The target is SirA, the sporulation inhibitor of replication protein from Alkalicoccobacillus: MRSYQLYLLEEDIVQRYYGQEIKLFNLFCERFQANLALKPLLTKQVEFITKPLPVKHLTKILSKEDHYLNSDQINISTFRMAHPPSESWIDVKLRDHYLLVTAFGKMEVETRLFERLKELDSHFFAVNVGQHRFGWLGPLKKAQAF

The starting design is a minibinder of 73 residues: MARPDDADSLGRDLDFLGHRGAIFRRMTGRRPSAPRPITLAEMRRAYRRALRRLPLSPEERAFLEAFVRFLER

Predicted starting complex, target first:
Amino acid sequence: MRSYQLYLLEEDIVQRYYGQEIKLFNLFCERFQANLALKPLLTKQVEFITKPLPVKHLTKILSKEDHYLNSDQINISTFRMAHPPSESWIDVKLRDHYLLVTAFGKMEVETRLFERLKELDSHFFAVNVGQHRFGWLGPLKKAQAF
Amino acid sequence: MARPDDADSLGRDLDFLGHRGAIFRRMTGRRPSAPRPITLAEMRRAYRRALRRLPLSPEERAFLEAFVRFLER
Repeated sequence: MRSYQLYLLEEDIVQRYYGQEIKLFNLFCERFQANLALKPLLTKQVEFITKPLPVKHLTKILSKEDHYLNSDQINISTFRMAHPPSESWIDVKLRDHYLLVTAFGKMEVETRLFERLKELDSHFFAVNVGQHRFGWLGPLKKAQAF
Repeated sequence: MARPDDADSLGRDLDFLGHRGAIFRRMTGRRPSAPRPITLAEMRRAYRRALRRLPLSPEERAFLEAFVRFLER
């Protein structure tokens, strides 16, 4: 089972921290692990560098079905996309500034989700705190100018 | 397990918003384990003090000033 977060970054933050993604990862890790005293500050720092999720557009995208994924909206903020033949699924929960993702089975569930998200905005940044992994969902337009 | 190489650890502590626990404690006098959440007023005061006291590059200063303005919204 795979669990991680997807943040939608402000465009100037993407440019500023391209090649320095470890600094972004460190902030997101600090926020995840924050104690009571610092949590409000770290939350403001995360909000400063991220965009609020476009909930209406995301709801439309996450509700689509295709040849691989069957989509269900569990509640206003929770979507399950599944591929029953492979017993694979991916759950997406919408928060104000990030997506909570839980996936099981074949990695194709992520591939399908990420392709949809990139159509909306290419500046999603993935963070897996427990495994110390992070990265972009795909090539960045500005970072890939050459 | 292994961290990326961090040959500029001091720069990292000063670079990204000045918010790391050690810098924050030095600027506010509060420990991260304080019993109550930090308020917006305390945040603004801490970062304005950092802008006065830390040797910031023009880029770092501009970024931190933008964050202070963001806290005012």

The site on SirA is mostly helical, with the nonpolar P40, L41 and F48 lying among polar residues such as R16, K44 and Q45. The binder's third helix sets F63, A66, F67 and F70 around target F48, while M43 and Y47 of its second helix cover target L41. Two binder loops extend the interface through L17 and I38. Every structure and binding outcome described here is a computational prediction, and none is a measurement. Each round applies replacements to the best binder so far, called the reference, which is initially the starting design.

Round 1 combines R20A, R31V, F70Q and L71I. In the third helix, F70 lies against target K44, E47 and F48, and L71 against K44; binder R20 grazes target E30, and R31 has no steady partner. With these replacements, the binder is predicted to bind far worse. No reliable pose emerges, perhaps because glutamine cannot supply the broad nonpolar face of F70.

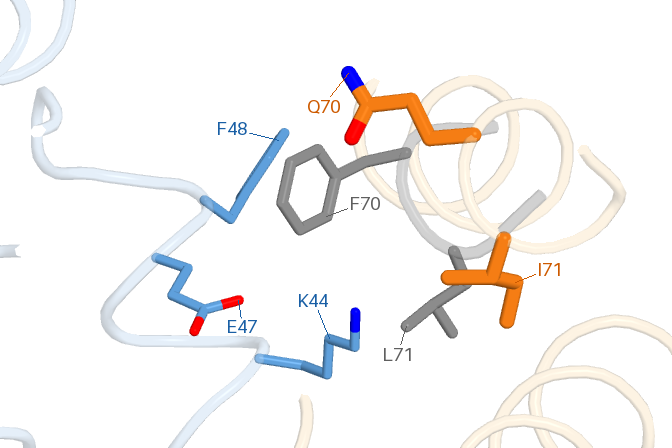
F70Q and L71I are overlaid on the reference pose near target K44, E47 and F48, with old side chains gray, new ones orange and target residues blue. Only one of the repeated predictions is pictured each time, with dashes for its possible hydrogen bonds; a bond that most other predictions lack is treated as absent in the text.

Round 2 tests L40F, E60R, F63Y and L71F. Binder F63 contacts target I13, R16 and F48; L71 and, marginally, L40 meet target K44, while E60 makes no lasting contact. The set is classed as strongly reducing predicted affinity. Its contacts are uncertain, but two new rings and a hydroxyl may crowd the interface.

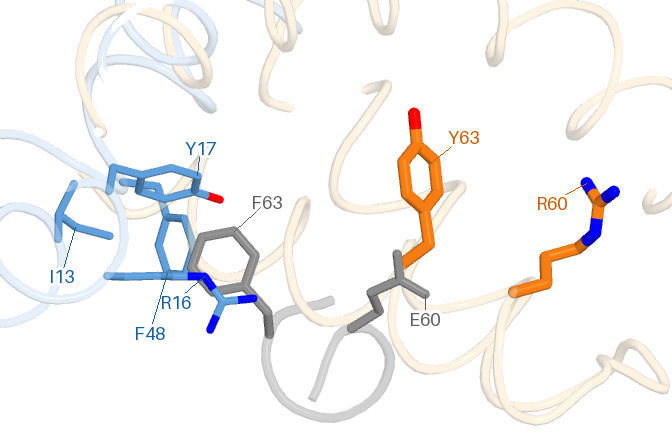
F63Y and E60R are overlaid on the reference pose with target I13, R16, Y17 and F48.

Round 3 makes two loop replacements, L17V and P35G. L17 rests on target Q45 and F48, and P35 brushes target L36. The pair falls far short of the reference in predicted binding, with no dependable placement. Valine may lack the reach of leucine, and glycine may loosen a loop that proline restrains.

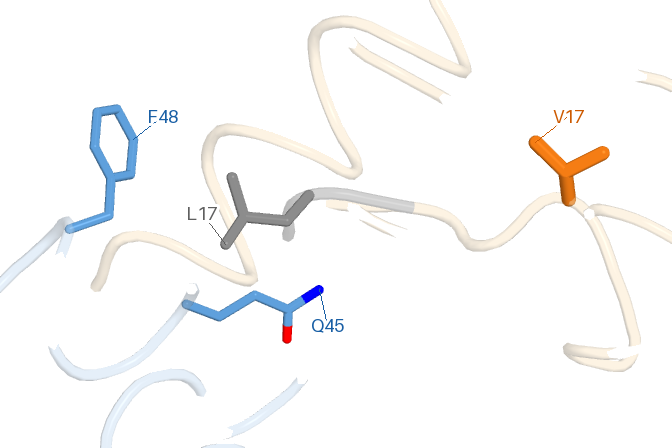
L17V is overlaid on the reference pose beside target Q45 and F48.

Round 4 introduces P4F, M43D, E59L and F70V. M43 nestles against target P40, L41 and K44, E59 forms a salt bridge with target R16, F70 covers target F48, and P4 has no regular partner. Should the binder carry this set, its affinity is expected to fall sharply. The pose is unresolved; burying aspartate, removing the salt bridge and losing the ring are all plausible costs.

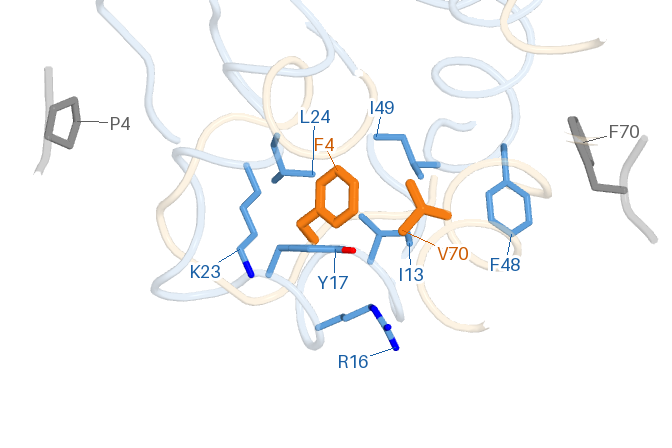
F70V and P4F are overlaid on the reference pose with target residues including R16, Y17 and F48.

Round 5 brings R36H, L40E, F63S and F70M. R36 and L40 only skim target A37 and K44, respectively, whereas both phenylalanines press on target F48. When these replacements are introduced, the modelled complex is much weaker and has no well-defined arrangement. Stripping two rings from around F48 is a likely contributor.

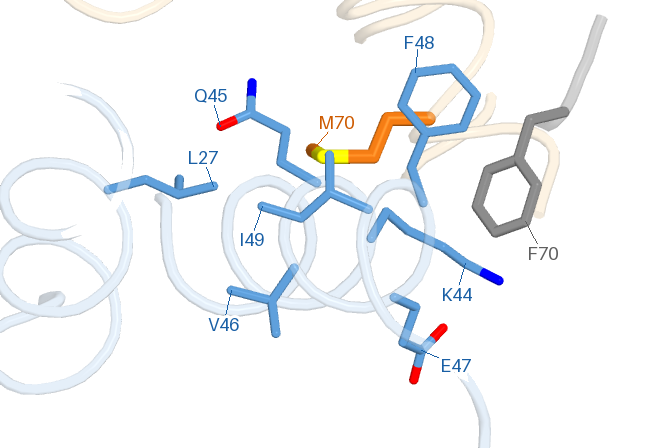
F70M is overlaid on the reference pose among target residues including K44, E47 and F48.

Round 6 pairs P35Q with L71F, changing a light contact with target L36 and a firmer one with target K44. The pair renders the binder far less sticky toward SirA in the prediction. The new contacts cannot be trusted, though a rigid ring may fit the lysine's aliphatic stem less well than leucine does.

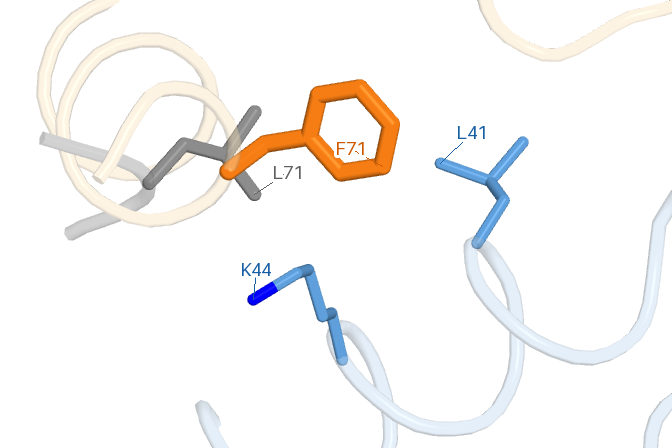
L71F is shown with target L41 and K44.

Round 7 applies L17F, P35K, F63Y and F70I. Binder L17, F63 and F70 all touch target F48, while P35 borders target L36. If these replacements are made, the binder is expected to bind much worse. It finds no convincing pose, possibly because three partners of F48 change shape at once.

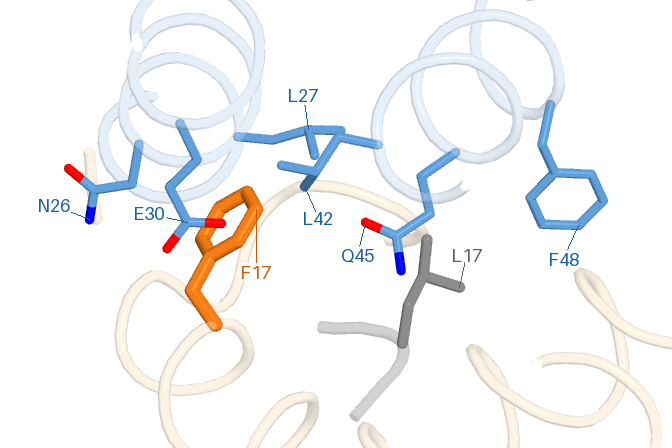
L17F is overlaid on the reference pose near target L27, L42, Q45 and F48.

Round 8 joins R12Y to L17F. R12 has no consistent contact, and L17 lies on target Q45 and F48. The prediction classes this mutant as strongly affinity-reducing and leaves its placement uncertain. Both smaller and larger residues at position 17 now appear in losing sets, suggesting a preference for leucine's shape, although neither is tested alone.

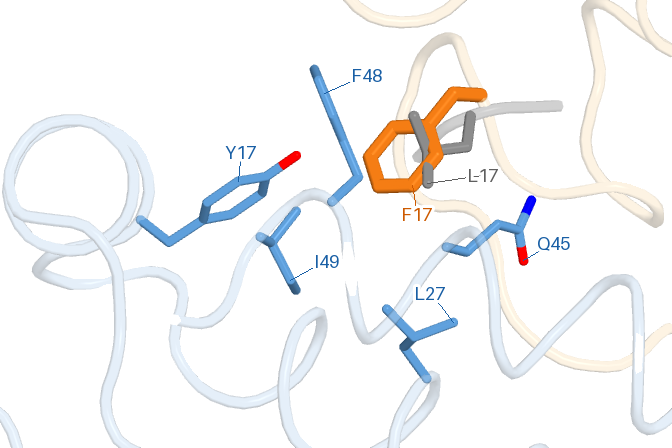
L17F is shown with target Y17, L27, Q45, F48 and I49.

Round 9 comprises H19F, R36N, I38V and E59D. I38 shares a backbone hydrogen bond with target A37 and touches target P40; E59 pairs with target R16, R36 grazes target A37, and H19 lacks a steady contact. In predicted binding, the set greatly underperforms the reference. No pose is secure, but the shorter side chains at 38 and 59 might reach their partners less easily.

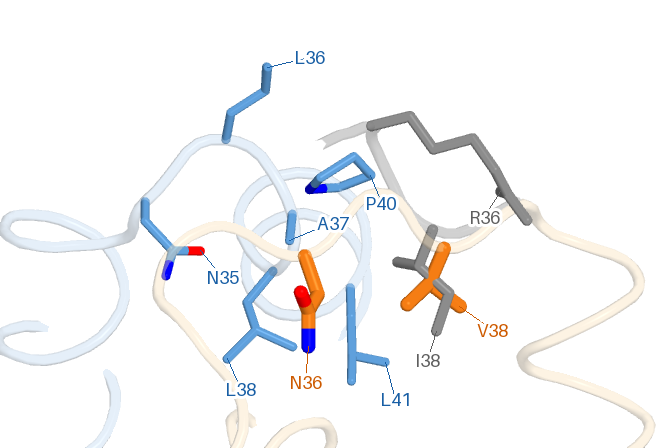
I38V and R36N are overlaid on the reference pose near target L36, A37, L38 and P40.

Round 10 makes R36D and L71Q, where the old residues brush target A37 and lean on target K44, respectively. Should the binder carry both, its computed affinity drops steeply, and no clear pose remains. Glutamine may be a poor substitute for a nonpolar contact along the lysine, though the loop's charge reversal could also matter.

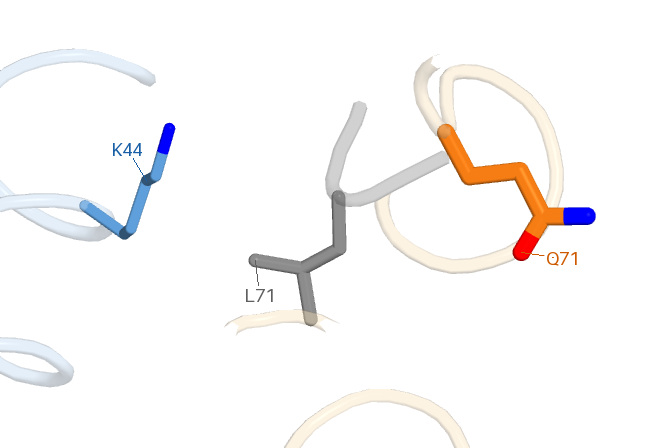
L71Q is overlaid on the reference pose beside target K44.

Round 11 tests P32S and L71Y. The backbone of P32 hydrogen-bonds to target N35, and L71 meets target K44. Once both are replaced, the predicted complex is far weaker and its geometry unreliable. Greater loop freedom and a bulky ring at the end of the third helix are both possible causes.

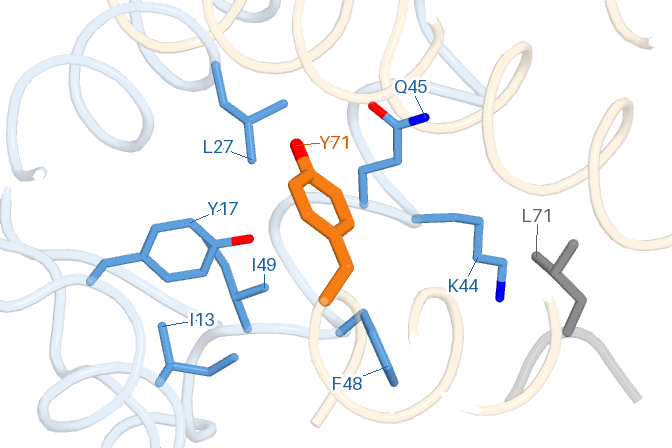
L71Y is overlaid on the reference pose with target residues including K44, Q45 and F48.

Round 12 introduces A34D and P35D, at loop positions that barely reach target A37 and L36, respectively. The pair makes the binder stickier toward SirA in the prediction, and both replacements enter the reference. The aspartates themselves touch the target only lightly, but the pose shifts. Binder D15 gains a hydrogen bond to target Y17, L17 settles against that same tyrosine, and R20 meets target L27. Meanwhile binder F24 leaves target L38, and P37 and I38 leave target P40. The benefit therefore seems indirect, arising from how the binder sits, and cannot be assigned to either aspartate alone.

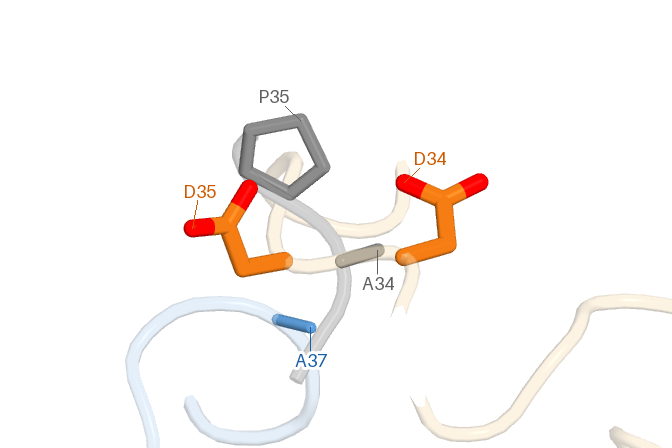
P35D and A34D are shown with target A37.

Round 13 combines R36M, Y47F, E59L and F70P. In the new reference, Y47 rests on target L41 and F70 on target K44, E47 and F48, while R36 and E59 just reach target A37 and R16. With this set, the binder is predicted to bind far worse. No credible pose results; proline both removes the ring and probably distorts the third helix, since it cannot donate a backbone hydrogen bond.

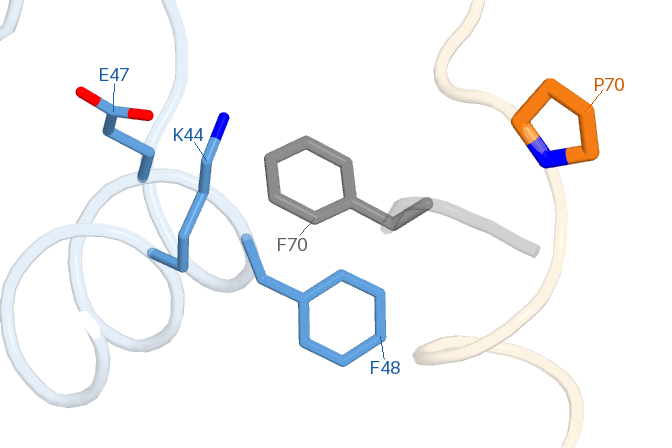
F70P is overlaid on the reference pose near target K44, E47 and F48.

Round 14 applies D15N, R20K, M43T and F63I. D15 hydrogen-bonds to target Y17, and R20 lies along target L27 and Q45 while forming a salt bridge with target E30. M43 and F63 cover the patches around target L41 and F48. This mutant is classed as much lower in predicted affinity, and its contacts are undetermined. Threonine and isoleucine branch close to the backbone, which may suit these helical positions poorly.

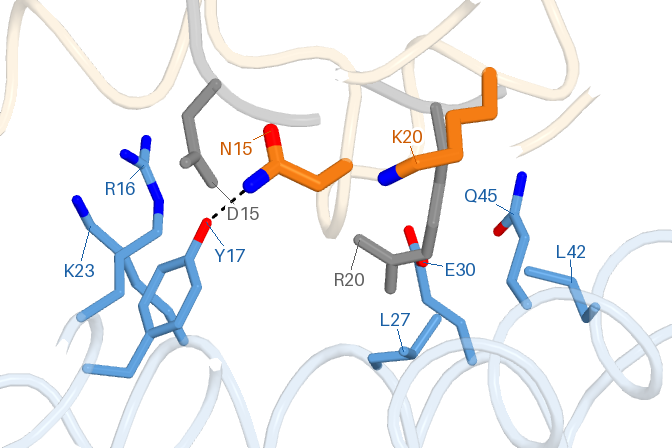
R20K and D15N are shown with target residues including Y17, K23, L27 and E30.

Round 15 brings R20A, S33T, R49A and F63L. R20, in the first helix, engages target L27, E30 and Q45, and F63 touches target I13, R16 and F48; S33 and R49 have no steady partners. The set outperforms the reference in predicted binding, and all four replacements are carried forward. A20 now fits against target L41 and L42, L63 retains target R16 and F48, and T33 and A49 remain without stable contacts. A small nonpolar residue may let the first helix sit snugly enough to offset the lost salt bridge, although no replacement is isolated. R20A also appears in round 1, so that loss probably reflects its companions or the earlier background.

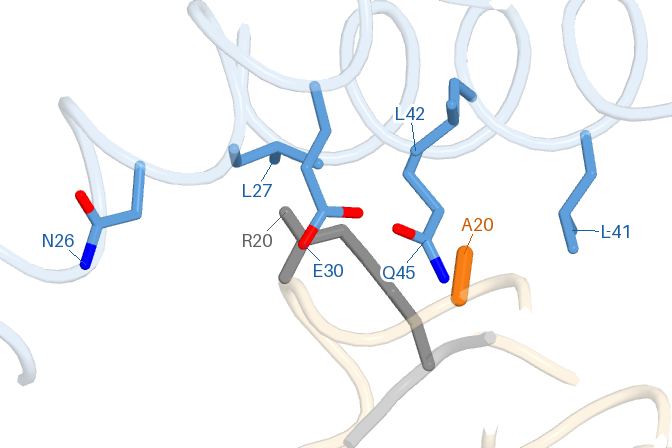
R20A is shown with target residues including L27, E30, L41 and L42.

Round 16 pairs R36A with L40D, at positions in glancing contact with target A37 and K44, respectively. Should the binder carry them, its affinity is predicted to fall greatly. Both new residues keep those faint contacts, while binder A20 loses its contact with target L41. These small changes do not explain so large a decline.

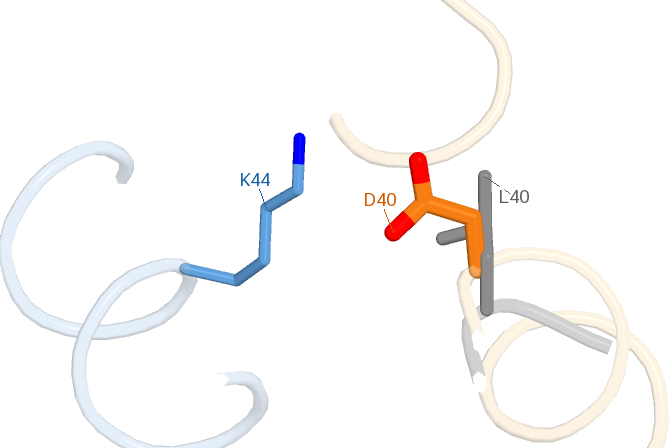
L40D is shown beside target K44.

Round 17 makes D15W, I38L, L63M and F67Y. D15 hydrogen-bonds to target Y17, I38 holds target A37, L38 and L41, L63 meets target R16 and F48, and F67 spans target L41, K44, Q45 and F48. When the set is introduced, the modelled complex is much weaker, with no trustworthy pose. Burying a hydroxyl at the central position 67 and losing the aspartate's hydrogen bond are reasonable suspects.

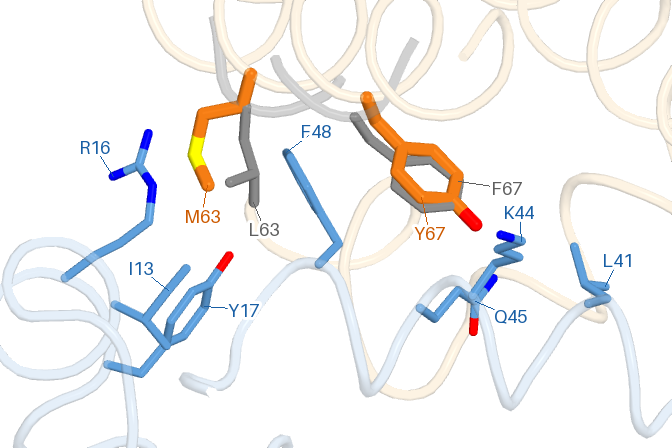
F67Y and L63M are shown with target residues including R16, L41, K44, Q45 and F48.

The best design overall carries R20A, S33T, A34D, P35D, R49A and F63L, from rounds 12 and 15. It is predicted to bind far better than the starting design, and its interface is modelled with confidence.

Its sequence is: MARPDDADSLGRDLDFLGHAGAIFRRMTGRRPTDDRPITLAEMRRAYRAALRRLPLSPEERALLEAFVRFLER

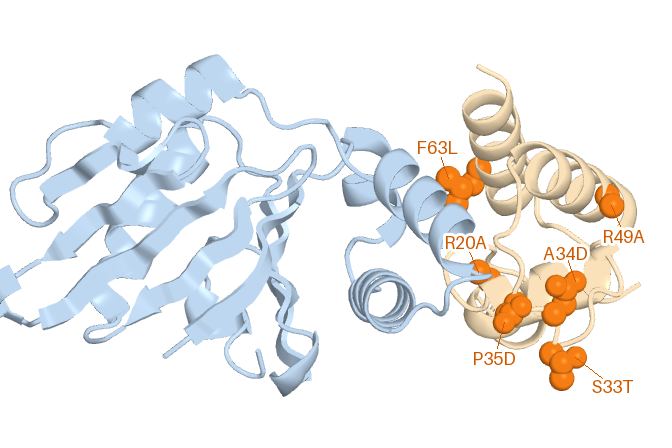
The whole final complex is shown with the target pale blue, the binder pale orange and the side chains that differ from the start as orange spheres.

The predictions favor a binder that covers target L41 and F48, and the stem of K44, with closely fitted nonpolar side chains. On the binder's third helix, this means phenylalanines at 67 and 70, alanine at 66 and leucine at 71; position 63 accommodates phenylalanine but holds leucine in the best design. Around target L41, it means a small A20 alongside the larger F24, I38, M43 and Y47. Binder L17 extends this surface toward target Y17, L27 and I49. Hydrogen bonds frame the packing, from binder D15 to target Y17, from Y47 and the F16 backbone to target Q45, and between the backbones of binder I38 and target A37. Aspartates at binder positions 34 and 35 are favored as a pair, despite little direct contact.

The predictions disfavor sets that remove the ring at 70, reshape the leucines at 17 or 71, put short polar residues at 43, or add a hydroxyl at 63 or 67. Every set altering binder R36 or L40 also loses, so a light contact is not necessarily a safe place for change. Because all replacements are tested in combination, these preferences remain inferences about the individual positions.